The target was a MoaD/ThiS family protein from a Candidatus Bathyarchaeota archaeon.

Target sequence: MELSSGSLSGDPMPIRVRVLLLGTFREASGRGEVELRLSTPKATVADVVGELVRAMGERLRRELIDPLSGTPLPTALILLNGVEINNLEGLETEILDGDTLTLLPVVHGG

Starting minibinder sequence: SVSEEDLSEEERKKLEEVLVQGIIEYFKQRRKSPKGEGPSREELREFIKEQIKKVGLPEEYVDLALEEVEEIINQ

Structure prediction before any mutation:
Amino acid sequence: MELSSGSLSGDPMPIRVRVLLLGTFREASGRGEVELRLSTPKATVADVVGELVRAMGERLRRELIDPLSGTPLPTALILLNGVEINNLEGLETEILDGDTLTLLPVVHGG
Amino acid sequence: SVSEEDLSEEERKKLEEVLVQGIIEYFKQRRKSPKGEGPSREELREFIKEQIKKVGLPEEYVDLALEEVEEIINQ
């Protein structure tokens, strides 16, 4: 008699992040919301932004990433669960599974 | 009051701009506050009312925009 395993496999999906994209970021990506999954036991805001631009394409990258610094900091207000990352550890702030990251443009240079 | 499903595409775009400006203003004031507090709900509503007027939406859109801003800032 063969016993079958009916239980779900324990595949690791260590971090799932809900990203909200507002204003010109919504227009550039074509969506106001996306769920990202990072295959790492630890991730930072910087890691999520990197995965976001890889997943969503060149239009979003050009809008979000300041070419001089290579970061979203000059161009975006970034909230982790409603809290500005400037009040946390900035781009090095740890992201936990189930977190929400909100990005909206703060420079109106278009 | 206005419901989200009744918005034209142009109205949704204008409302999105108001939403962005409202959130920015909230955190700008919070940064300047000695107690780390943003504007009161009434102050935020007045700011949003000004933004609604600037983008050319009727005043009936103010409460919808305020609710959407609050959903973001009260995560």

All structures and effects described here were computed, and none was measured by experiment.

## Mutant 1

The variant with E to D at position 16, L to F at 19 and V to T at 20, all in binder helix 1, was predicted to bind far worse than the starting design, which remained the current lead. Binder E16 had formed a salt bridge with target R26 and a hydrogen bond to the target's G23 backbone, while binder V20 lay against target L22, L104 and P105. No reliable pose emerged. A hydroxyl on that nonpolar patch, or a bulky ring beside target L22, may have been costly.

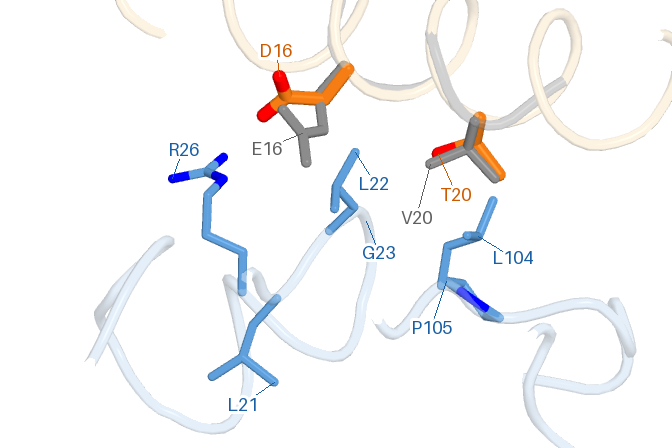
E to D at 16 and V to T at 20 are overlaid on the lead's pose, with old side chains gray, new ones orange and target residues, including L22, G23, R26 and L104, blue. Each close-up shows one of several predicted models, with close polar atoms joined by dashes; the text goes by what most predictions agree on, which may be fewer bonds.

## Mutant 2

With E to S at position 16, E to Y at 17 and L to I at 19, the binder was expected to bind far worse than the current lead. It could not be placed with confidence. Binder E17 had made no lasting contact and L19 only a faint one, so the likeliest cause was serine, which lacks glutamate's reach and charge toward target R26.

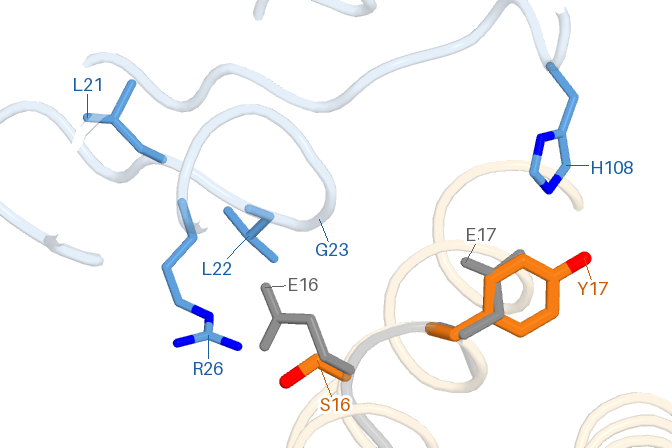
E to S at 16 and E to Y at 17 are overlaid on the lead's pose near target G23, R26 and H108.

## Mutant 3

R to F at position 12, L to F at 15 and I to D at 24 left the binder stronger in prediction, and this mutant became the current lead. Binder F12 gained a contact with target R26, plausibly because an aromatic ring suits an arginine better than another positive charge does. Position 24 traded target L104 and V106 for V107, in a loop, while binder F15 stayed off the interface. No replacement could be credited alone.

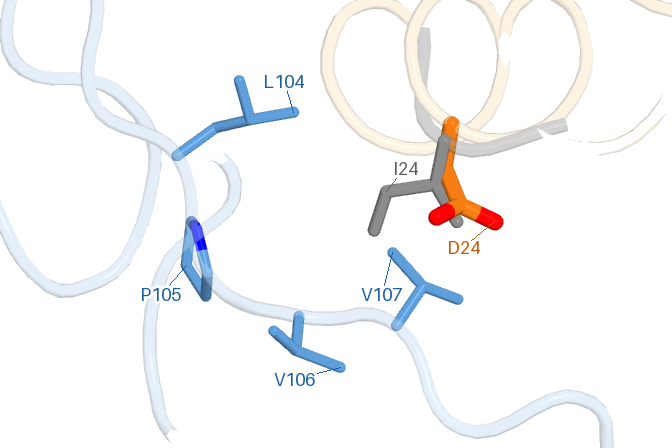
I to D at 24 is shown with target L104, P105, V106 and V107.

## Mutant 4

The variant with E to F at position 16 and D to V at 24 was modelled as a far worse binder than the current lead. It adopted a different pose, in which neither new residue kept a contact. Phenylalanine can supply neither the salt bridge to target R26 nor the hydrogen bond to target G23, which may have helped position the helix.

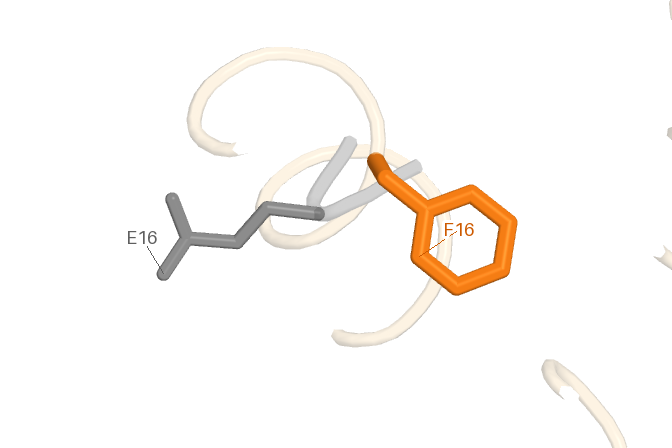
E to F at 16 is shown with the old binder overlaid on the new pose and no target residue near enough to draw.

## Mutant 5

With F to N at position 27 and I to S at 72, predicted binding was far worse than the current lead's. Binder F27 had rested on target L77, L79 and E84, and binder I72, in helix 3, had grazed target L22, L79, G82 and T102. No dependable pose was found, perhaps because two small polar side chains covered these leucines poorly.

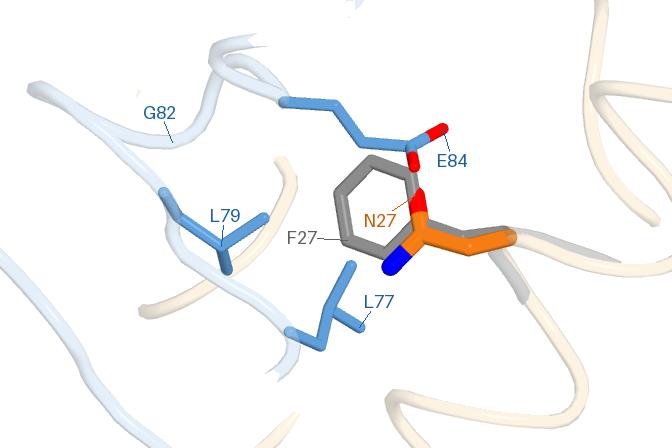
F to N at 27 is overlaid on the lead's pose beside target L77, L79 and E84.

## Mutant 6

D to M at position 24 and I to L at 73 left a weaker predicted binder than the current lead. Methionine lay against target V106 instead of V107, and binder V20 lost its contact with target P105. Position 73 skimmed target G82 as before, so the shift along the target's V107 loop seemed the likelier cause.

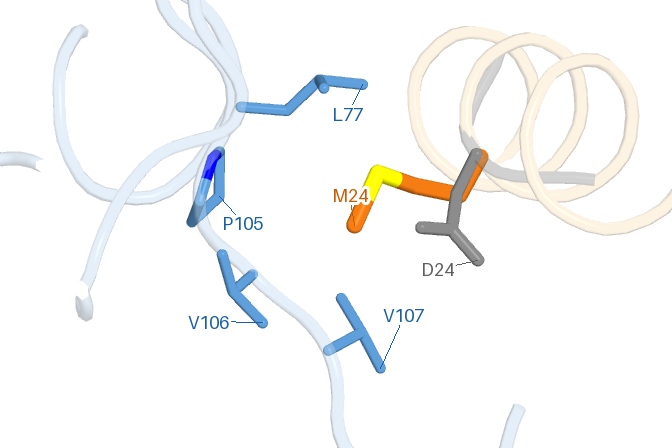
D to M at 24 is shown with target P105, V106 and V107.

## Mutant 7

The variant with F to V at position 27 and I to V at 73 was predicted to bind better and became the current lead. Binder V27 kept target L77 and E84 but gave up L79, and binder V73 still only brushed target G82. Elsewhere, binder R30 gained a hydrogen bond to the target's G82 backbone and binder I72 settled against target L20, although binder V20 lost target P105. The smaller side chains may have let their neighbors approach the target more closely.

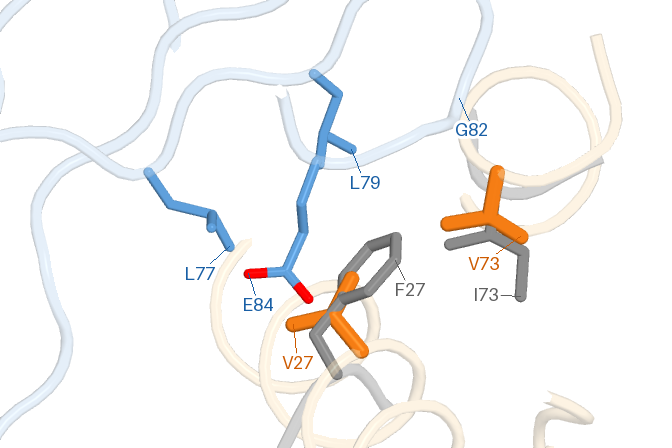
F to V at 27 and I to V at 73 are shown with target L77, L79, G82 and E84.

## Mutant 8

With I to K at position 23 and I to L at 72, the binder was expected to bind far worse than the current lead. Binder I23 had pressed against target L104, and binder I72 against target L20 and T102. The mutant had no trustworthy pose. Burying a charge against leucine is usually expensive, though the altered branching at 72 could also have mattered.

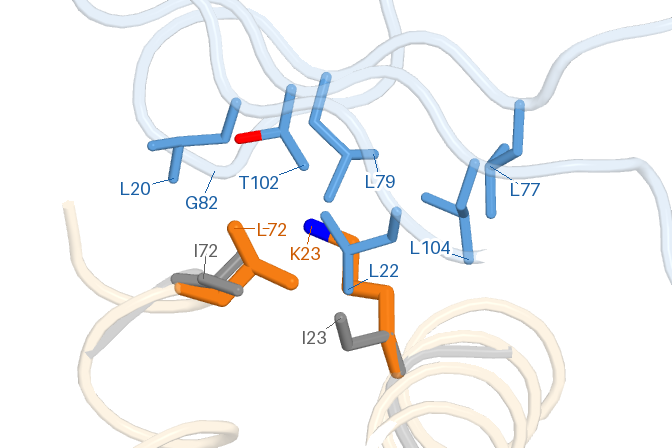
I to K at 23 and I to L at 72 are overlaid on the lead's pose near target L20, T102 and L104.

## Mutant 9

K to R at position 13, V to Y at 27 and I to L at 72 left the binder far weaker in prediction than the current lead. Its placement was again uncertain. Binder K13 had hardly reached target E27, making it the least likely cause. Tyrosine restored bulk near target L77 and E84, and leucine at 72 was shared with the previous mutant, so either could have disturbed the fit.

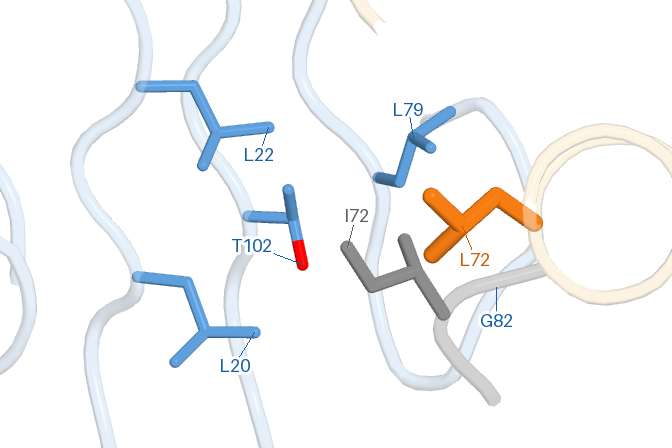
I to L at 72 is shown with target L20, L22, L79 and T102.

## Mutant 10

The variant with V to Y at position 20, D to F at 24 and I to K at 72 was computed to be a far worse binder than the current lead. It gave no convincing pose. Large rings replaced compact residues facing target L22, L104 and V107, and a charge replaced the isoleucine on target L20. Crowding and charge burial were both plausible explanations.

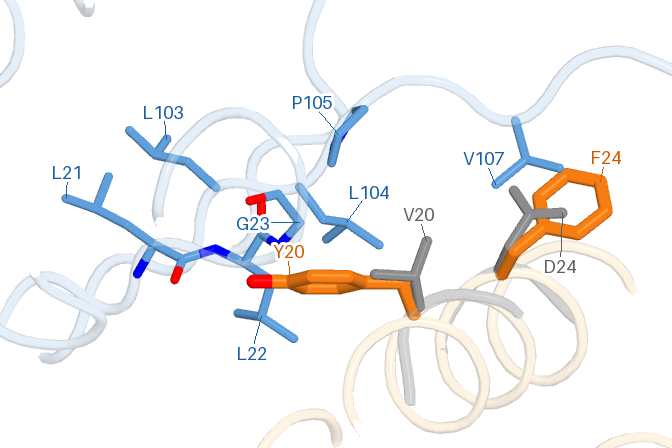
V to Y at 20 and D to F at 24 are overlaid on the lead's pose near target L22, L104 and V107.

## Mutant 11

With I to T at position 23 and R to K at 31, modelled binding was far worse than the current lead's. Threonine still met target L104, but lysine lost the salt bridge to target E84. Binder I72 also left target L20, while binder V27 gained target L79. The missing charge pair and threonine's smaller nonpolar surface may both have contributed.

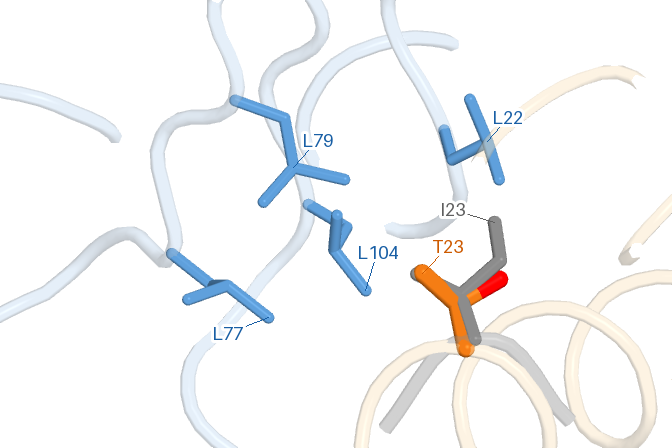
I to T at 23 is shown with target L22, L77, L79 and L104.

## Mutant 12

L to I at position 19, R to Y at 30 and R to K at 31 left a weaker predicted binder than the current lead. This time binder K31 kept the salt bridge to target E84, and position 19 still grazed target L22. The clearest change was at 30, where tyrosine lost the hydrogen bond to the target's G82 backbone and only brushed target N87, suggesting that the arginine had been useful.

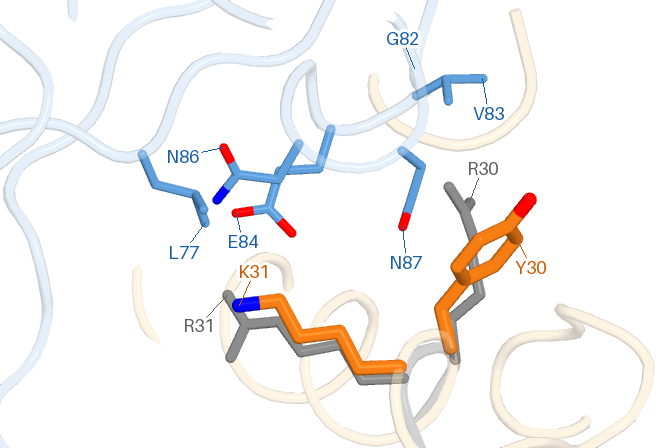
R to Y at 30 and R to K at 31 are shown with target G82, E84 and N87.

## Mutant 13

The variant with V to P at position 20, D to R at 24 and K to Y at 28 was predicted to bind far worse than the current lead. Binder R24 added contact with target L104 and a hydrogen bond to the target's P105 backbone, while binder Y28 made only glancing contacts. However, proline loosened the packing against target L22 and L104, and binder E16 lost its hold on target L22 and G23. Proline cannot donate a backbone hydrogen bond and may have distorted helix 1.

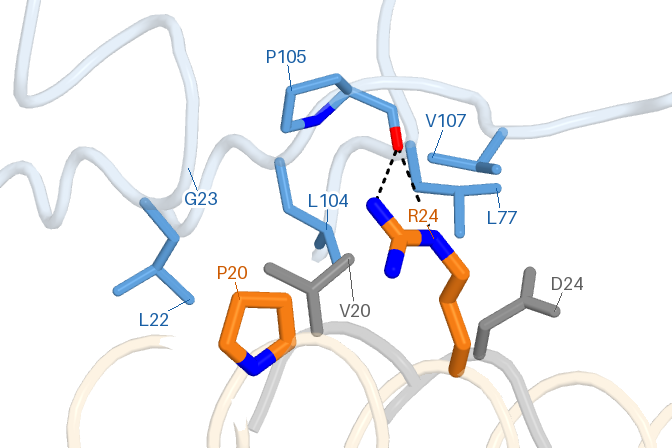
V to P at 20 and D to R at 24 are shown with target L22, L104, P105 and V107.

## Mutant 14

With F to L at position 12 and D to N at 24, the binder was expected to bind about as well as the current lead, which was kept. Asparagine hydrogen-bonded to the backbone of target P105 and V107, but leucine scarcely reached target R26. Nearby packing also shifted, with binder I72 moving from target L20 to L22. Gains at 24 may have offset losses at 12, so neither replacement was necessarily neutral.

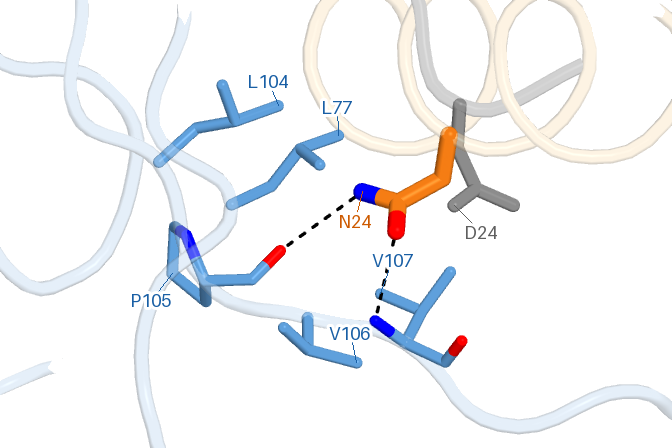
D to N at 24 is shown with target P105, V106 and V107.

## Mutant 15

E to D at position 16, D to Y at 24 and V to Q at 27 left the binder weaker in prediction than the current lead. Binder D16 kept the hydrogen bond to target G23 but lost the salt bridge to target R26. Binder Y24 and Q27 added packing, along with hydrogen bonds to the backbone of target V107 and G82, respectively. With gains beside the loss, the contacts did not clearly explain the result.

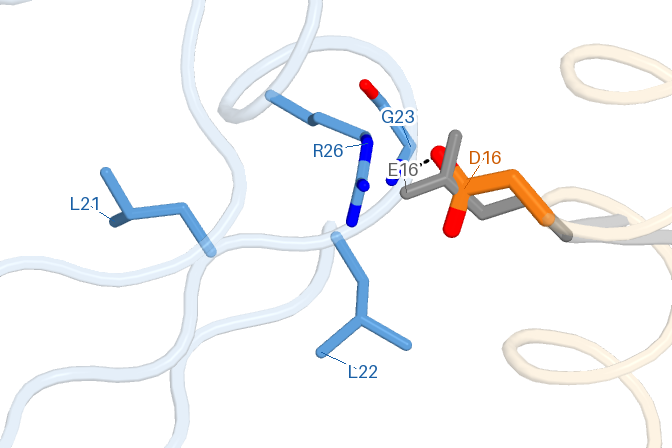
E to D at 16 is shown with target L22, G23 and R26.

## Mutant 16

The variant with E to F at position 16 and D to Y at 24 was modelled as a far worse binder than the current lead. The pose changed, and neither ring held a contact. Tyrosine at 24 had reached the target in mutant 15, whereas phenylalanine at 16 had also accompanied a changed pose in mutant 4, which pointed to the loss of the acid facing target G23 and R26.

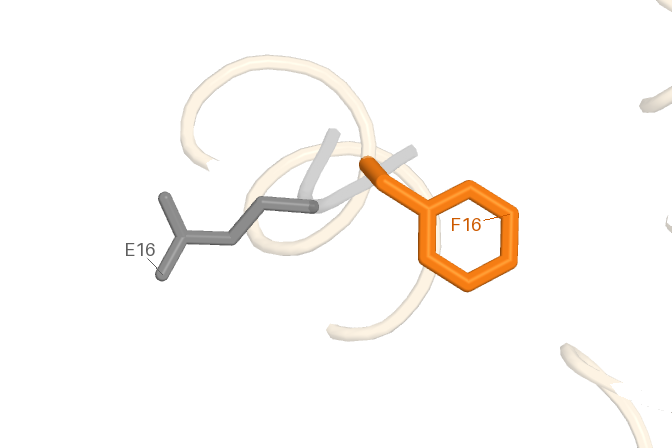
E to F at 16 is shown with the old binder overlaid on the new pose and no target residue within drawing range.

## Mutant 17

With F to R at position 12, D to I at 24 and V to I at 73, all returns to the starting residues, predicted binding was worse than the current lead's. Binder R12 sat close to target R26, probably repelling it, and position 24 moved from target V107 to L104. Binder E16 also lost packing against target L22 and G23, and binder R30 lost its hydrogen bond to target G82.

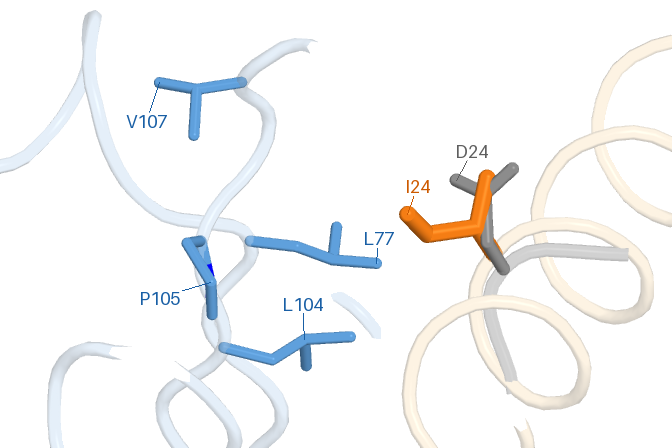
D to I at 24 is shown with target L104, P105 and V107.

## Mutant 18

E to D at position 16 and E to F at 25 left a stronger predicted binder, which became the current lead. Binder D16 gave up the salt bridge but still lay against target L22 and R26 and hydrogen-bonded to the target's G23 backbone. Binder F25 made no lasting contact, yet binder K28 gained a hydrogen bond to the target's V107 backbone. Removing the glutamate one helical turn away may have freed that lysine, though neither replacement was tested alone.

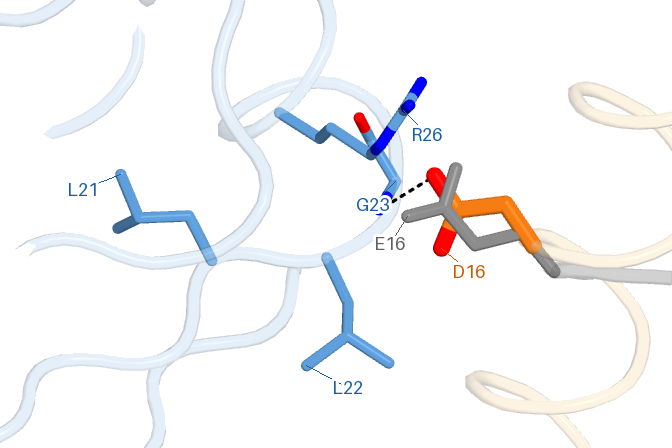
E to D at 16 is shown with target L21, L22, G23 and R26.

## What the target wanted

Mutant 18 was the best design overall, predicted to bind far better than the start. It carried R to F at position 12, L to F at 15, E to D at 16, I to D at 24, E to F at 25, F to V at 27 and I to V at 73.

Final sequence: SVSEEDLSEEEFKKFDEVLVQGIDFYVKQRRKSPKGEGPSREELREFIKEQIKKVGLPEEYVDLALEEVEEIVNQ

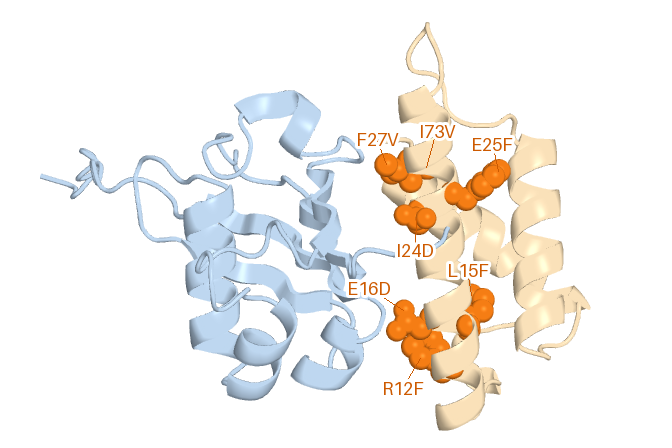
The final complex is shown with the target pale blue, the binder pale orange and side chains that differ from the start as orange spheres.

The predictions favored an aliphatic center on binder helix 1, with L19, V20 and I23 covering the target's L22 and L104, and a compact valine at 27 against target L77 and E84. From helix 3, binder I72 met target L20 and T102, and every mutant that replaced it lacked a reliable pose.

Around that center, they favored polar side chains able to reach the target's loops. Binder position 16 suited an acid, either D or E, hydrogen-bonded to target G23, while its salt bridge appeared dispensable. Position 24 suited D, or possibly N, beside target V107. Binder K28 and R30 bonded to the backbone of target V107 and G82, binder R31 paired with target E84, and a ring at binder position 12 lay against target R26.

The predictions argued against a positive charge at binder position 12, loss of the acid at 16, polar residues at 20, 23 or 72, proline at 20, and large or nonpolar residues at 24. Because replacements always came in groups, each of these preferences remained an inference.